The site on the medium/long-chain acyl-CoA thioesterase YigI posed a problem of mixed chemistry. Its strands and an adjoining loop placed acidic side chains among arginines and hydrophobic groups, so a binder had to cover nonpolar surface while finding partners for charges of both signs. All structures and binding effects described here were computed, and none was tested by experiment.

Target sequence: MGILNKNEVERIFSSAPFIADLGLELVSIEAGECRSRLVLANRHLQQDGFVHFGVQATVADHTAGAAGAAMARPGQIVLTSDFSLKLLRSAKGTHLECIATVLKAGSSLTVVESEVYCGTADNMRLVSKAAVTLAVVSPRDVPAKQA

Starting 68-residue minibinder: RDMQKLLKENKEKAAKLAGIDFADVKSIGFMPPEKLPDGRYRVFASYRNKKGKIEFRTFEVSEEELLQ

In the starting model, the binder's S27 and S46 hydrogen-bonded to the target's R35 and nearby glutamates, K11 and R48 formed salt bridges, and F44, I54 and F56 lay against a patch including the target's Y117 and M124. Each variant carried one or more swaps in the binder and was compared with the template, the best design up to that point.

## Variant 1: position 48

R48F was predicted to diminish binding. On binder strand 3, the arginine had hydrogen-bonded to the target's T101 and formed a salt bridge with its E115. Phenylalanine could do neither, which probably explained the setback, and the variant could not be placed reliably on the target. The starting design remained the template.

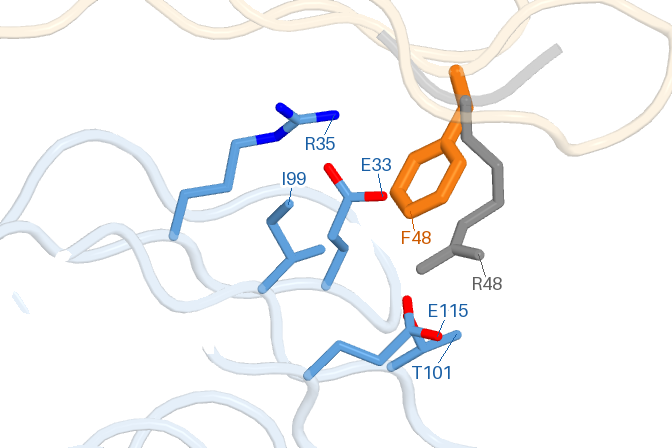
R48F with target residues E33, R35, I99, T101 and E115; close-ups show the old side chain in gray, the new one in orange and the target in blue. These views use one predicted model apiece and draw its polar contacts as dashes; a bond that most other predictions lack is treated as absent in the text.

## Variant 2: position 58

T58S was predicted to boost binding greatly. The threonine on binder strand 4 had only grazed the target's A121. Serine settled against the target's D122, hydrogen-bonding through both backbone and side chain. Losing a methyl group may have eased the approach to that loop in this design. The variant became the template.

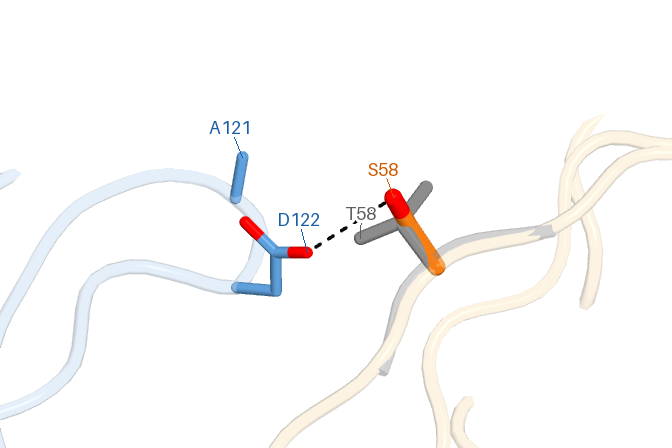
T58S beside the target's A121 and D122.

## Variant 3: position 44

With F44L, predicted binding diminished. The phenylalanine on binder strand 3 had rested against the target's A121 and D122. Leucine kept those contacts and also reached the target's H95, but the binder's S58 lost its side-chain hydrogen bond to D122. That loss may have cost something that nothing else here repaid. The swap was not kept.

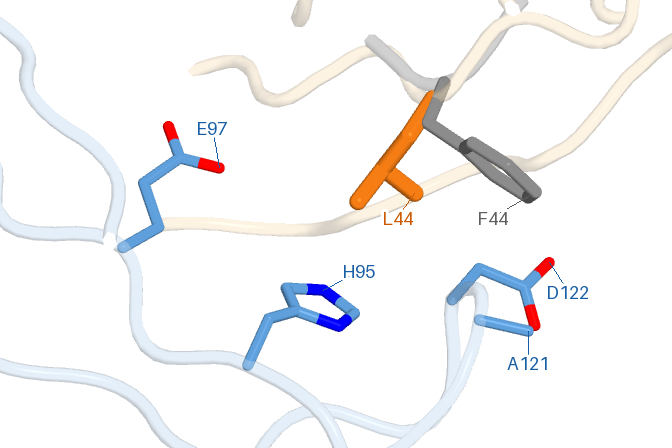
F44L with the target's H95, E97, A121 and D122.

## Variant 4: positions 12, 31 and 44

E12A+M31A+F44L brought a large predicted boost in binding and became the template. Binder position 12, in helix 2, had no stable target contact before or after. In a binder loop, M31 had touched the target's R37 and H95, whereas alanine touched only R37. The binder's L44 now met H95 and D122, leaving A121.

S58 again lost its side-chain bond, but the binder's Q4 gained a hydrogen bond to the target's L26 backbone, and its P32 gained contact with E25 and a backbone bond to R37. Since F44L alone had hurt, one or both alanines made the difference. A smaller residue 31 plausibly let the loop sit closer, although no variant isolated M31A.

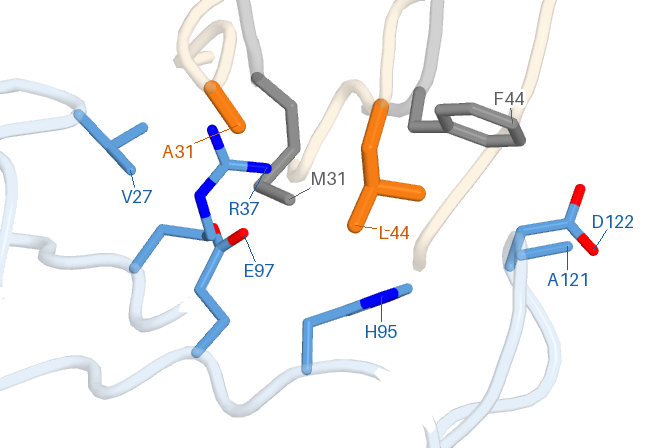
M31A+F44L with the target's V27, R37, H95, E97, A121 and D122.

## Variant 5: position 56

F56A was predicted to diminish binding sharply. From binder strand 4, the ring had spanned the target's E97, Y117, D122 and M124. A methyl group could not cover that surface, and modeling found no dependable arrangement for the complex, suggesting that the ring had been an anchor. F56 was retained.

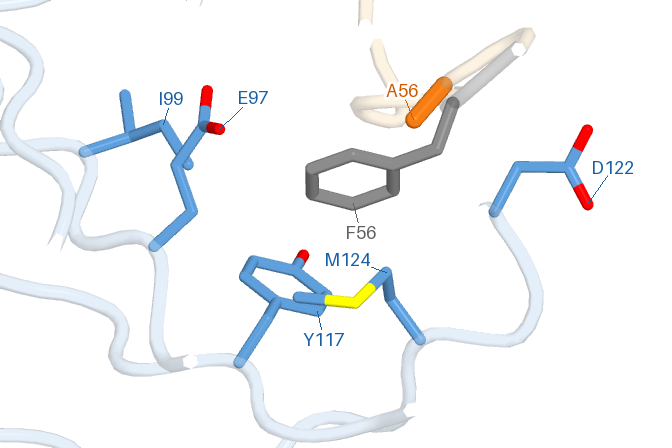
F56A laid onto the earlier design's pose, with the target's E97, I99, Y117, D122 and M124.

## Variant 6: positions 30, 38 and 58

Predicted binding diminished greatly with F30P+D38N+S58T, and the set was dropped. Binder residue 30, on strand 1, brushed the target's V27 in both forms, while loop residue 38 made no lasting contact. T58 kept serine's backbone bond and contact with the target's D122 and added A121. The binder's L44 gained contact with the target's E97, but its S46 lost a hydrogen bond to that glutamate. Proline, lacking a backbone NH, may have disturbed the strand, though the swaps' effects could not be separated.

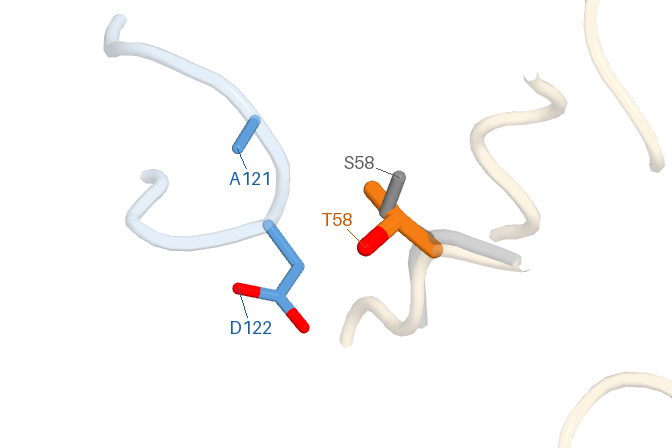
S58T next to the target's A121 and D122.

## Variant 7: position 28

I28L was predicted to diminish binding heavily and was discarded. Both isomers, on binder strand 1, made only glancing contact with the target's R35, so the local contacts did not explain the result. Farther along, the binder's P32 stopped resting against the target's R37. Beta-branched isoleucine may have held the strand and the following loop in better shape.

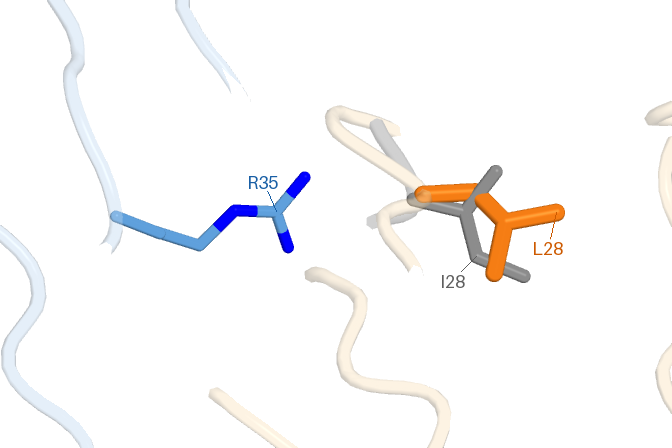
I28L near the target's R35.

## Variant 8: position 44

For L44V, the prediction was greatly diminished binding. Leucine had reached the target's H95 and D122, but the shorter valine met only A121. The binder's P32 also lost both its backbone bond and its close fit to the target's R37. Valine seemed too short to support this part of the interface, and L44 stayed.

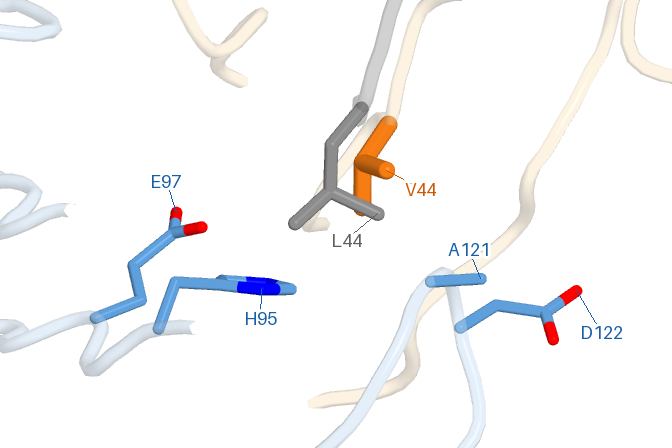
L44V with the target's H95, E97, A121 and D122.

## Variant 9: position 46

S46D was predicted to diminish binding by a wide margin. On binder strand 3, serine had hydrogen-bonded to the target's R35 and E97. Aspartate made a salt bridge with R35 but put a negative charge near E97. The binder's Q4 and P32 also lost their hydrogen bonds to the target's L26 and R37, and P32 left E25. A hydroxyl, able to donate and accept, apparently suited these opposite charges better. The template was unchanged.

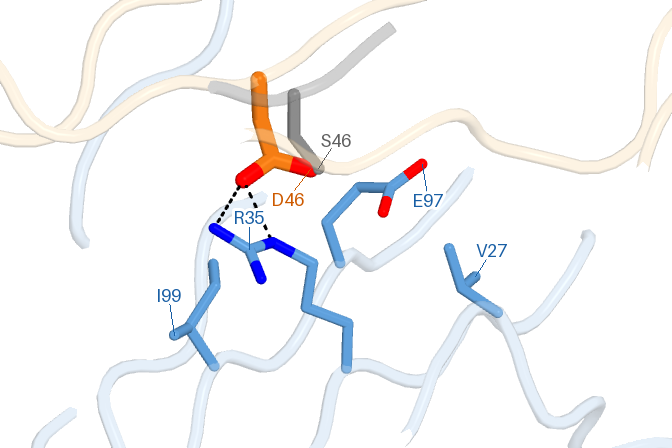
S46D among the target's V27, R35, E97 and I99.

## Variant 10: positions 4, 54 and 58

Q4K+I54A+S58T left predicted binding about the same and was not adopted. In binder helix 1, lysine preserved glutamine's hydrogen bond to the target's L26 backbone. On strand 4, A54 kept isoleucine's contact with the target's Y117 but lost I99. T58 retained serine's contacts with the target's D122 and added a side-chain bond to it, plus contact with A121. Gains and losses may have canceled, but threonine evidently could engage D122 in this setting.

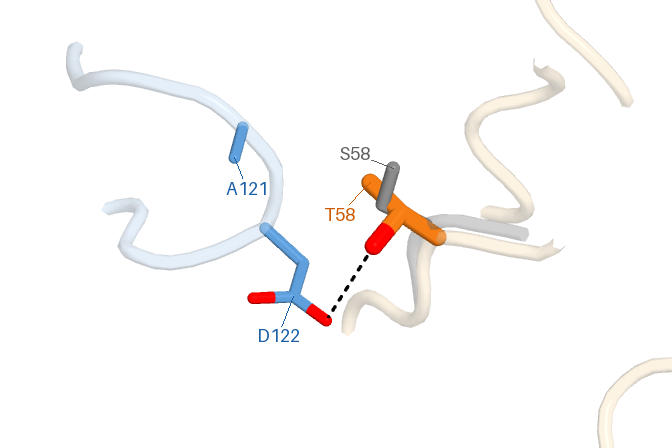
S58T alongside the target's A121 and D122.

## Variant 11: position 48

R48Q was predicted to diminish binding severely. In this template, the arginine had paired with the target's E33 and hydrogen-bonded to T101, despite lying near the like charge of R35. Glutamine merely skimmed E33 and R35. Together with R48F, this suggested that polarity was not enough and that reach and positive charge mattered. R48 was kept.

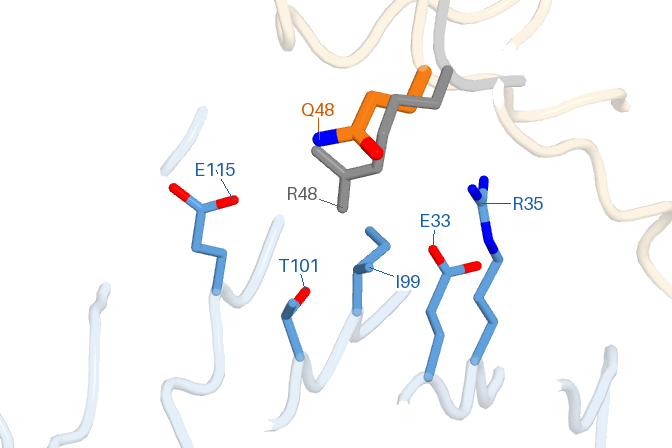
R48Q with the target's E33, R35, I99, T101 and E115.

## Variant 12: position 8

K8H was predicted to boost binding, and it entered the template. The lysine in binder helix 1 had formed a salt bridge with the target's E10. Histidine instead hydrogen-bonded to the target's V27 backbone and leaned against S28. A compact ring fitted to the strand was probably worth more than an ion pair on a flexible side chain.

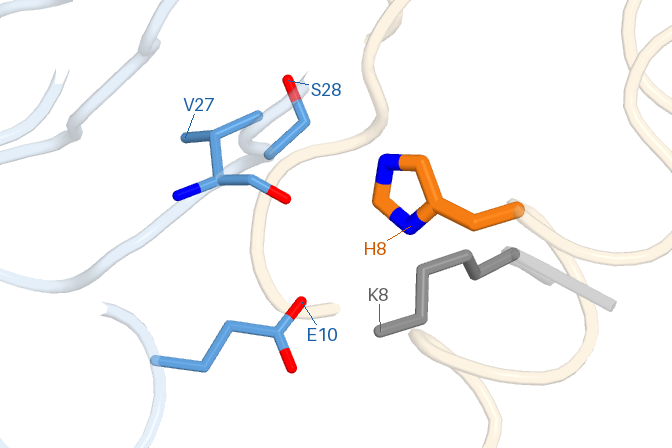
K8H with the target's E10, V27 and S28.

## Variant 13: positions 27, 30 and 32

S27Q+F30H+P32F greatly diminished predicted binding and was set aside. On binder strand 1, S27 had hydrogen-bonded to the target's E33 and R35, and F30 had lightly touched V27. In the loop, P32 had fitted against the target's E25 and R37, with a backbone bond to the latter. The variant's position on the target was too uncertain to assign new contacts. Larger side chains at 27 and 32 may have broken close fits, but no single swap could be blamed.

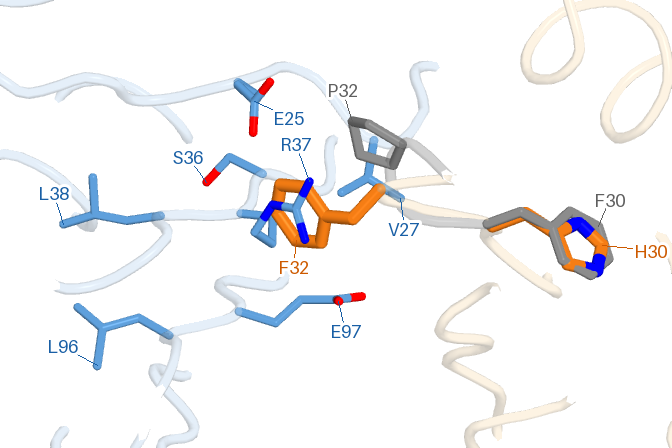
P32F+F30H laid onto the earlier design's pose, with the target's E25, V27, S36, R37, L38, L96 and E97.

## Variant 14: positions 29, 30 and 47

G29L+F30V+Y47D was likewise predicted to diminish binding greatly and was rejected. The original binder residues had made only faint contacts: G29 with the target's V27, S28 and R35, F30 with V27, and Y47, on strand 3, with R35. No trustworthy complex emerged, and those contacts did not explain why. Crowding at the former glycine or a fold weakened by losing aromatic rings were possible causes.

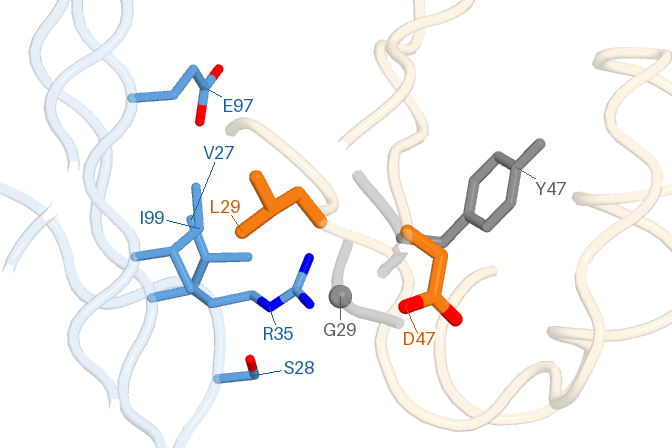
G29L+Y47D with the target's V27, S28, R35, E97 and I99.

## Variant 15: position 31

With A31I came a steep predicted fall in binding. Isoleucine kept alanine's contact with the target's R37 and added E97, while the binder's L44 gained A121. However, the binder's Q4 lost its bond to the target's L26 backbone, and P32 left E25. Both contacts had appeared in the variant that replaced methionine with alanine, supporting the inference that bulk here hindered a close approach. Alanine stayed.

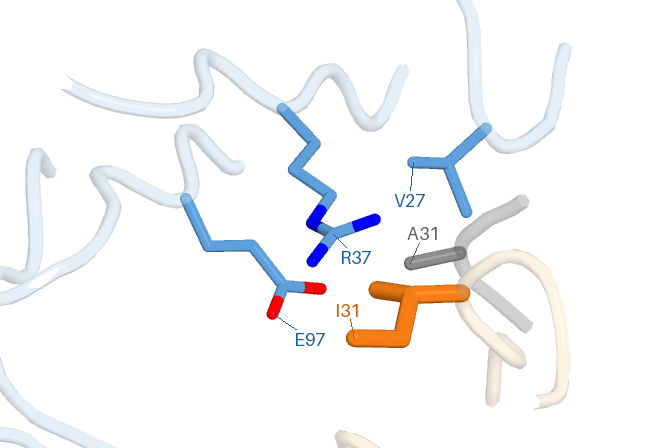
A31I with the target's V27, R37 and E97.

## Variant 16: position 47

Y47W made no appreciable difference to predicted binding. Either ring on binder strand 3 just brushed the target's R35, so the larger one apparently offered the interface nothing extra. The template kept tyrosine.

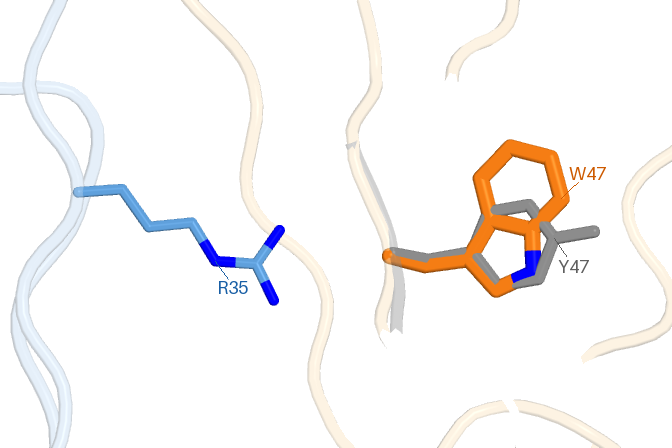
Y47W near the target's R35.

## What the predictions favored

The best design was variant 12, which carried K8H+E12A+M31A+F44L+T58S. It had a confidently modeled interface and was predicted to bind far better than the start.

Final sequence: RDMQKLLHENKAKAAKLAGIDFADVKSIGFAPPEKLPDGRYRVLASYRNKKGKIEFRSFEVSEEELLQ

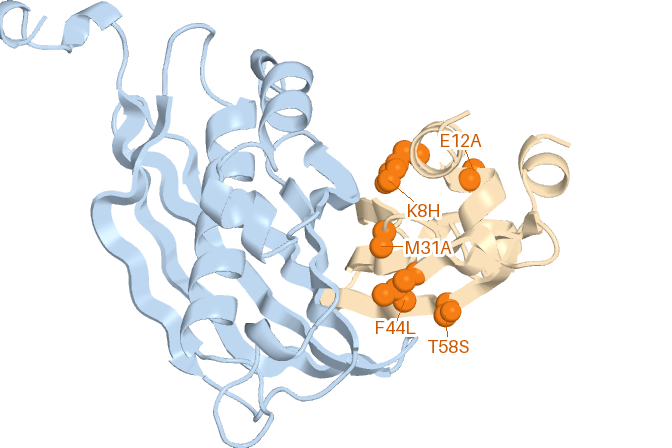
The final complex, with the target in pale blue, the binder in pale orange and the side chains that differ from the start as orange spheres.

At the target's charged strands, the predictions favored small hydroxyl groups and a long positive side chain. The binder's S46 bridged R35 and E97, S27 bonded to E33 and R35, and R48 reached E33, E115 and T101. The binder's K11 paired with the target's E30, though it was never varied.

The target's Y117 and M124 called for a broad hydrophobic group, supplied by F56 with I54 beside it. Its D122 was well served by serine at binder position 58, with threonine tolerated in one combination. Near its R37 and H95, the preferred binder arrangement was a small A31, a snug P32 and L44, with leucine favored only alongside the alanine swaps. The target's backbone at L26 and V27 offered hydrogen bonds to the binder's Q4 and H8.

The predictions argued against a negative charge at binder position 46, loss of arginine at 48, bulk at 31, and trimming 56 to alanine or 44 to valine. They also favored leaving strand 1 intact, since even leucine in place of I28, which hardly met the target, was costly.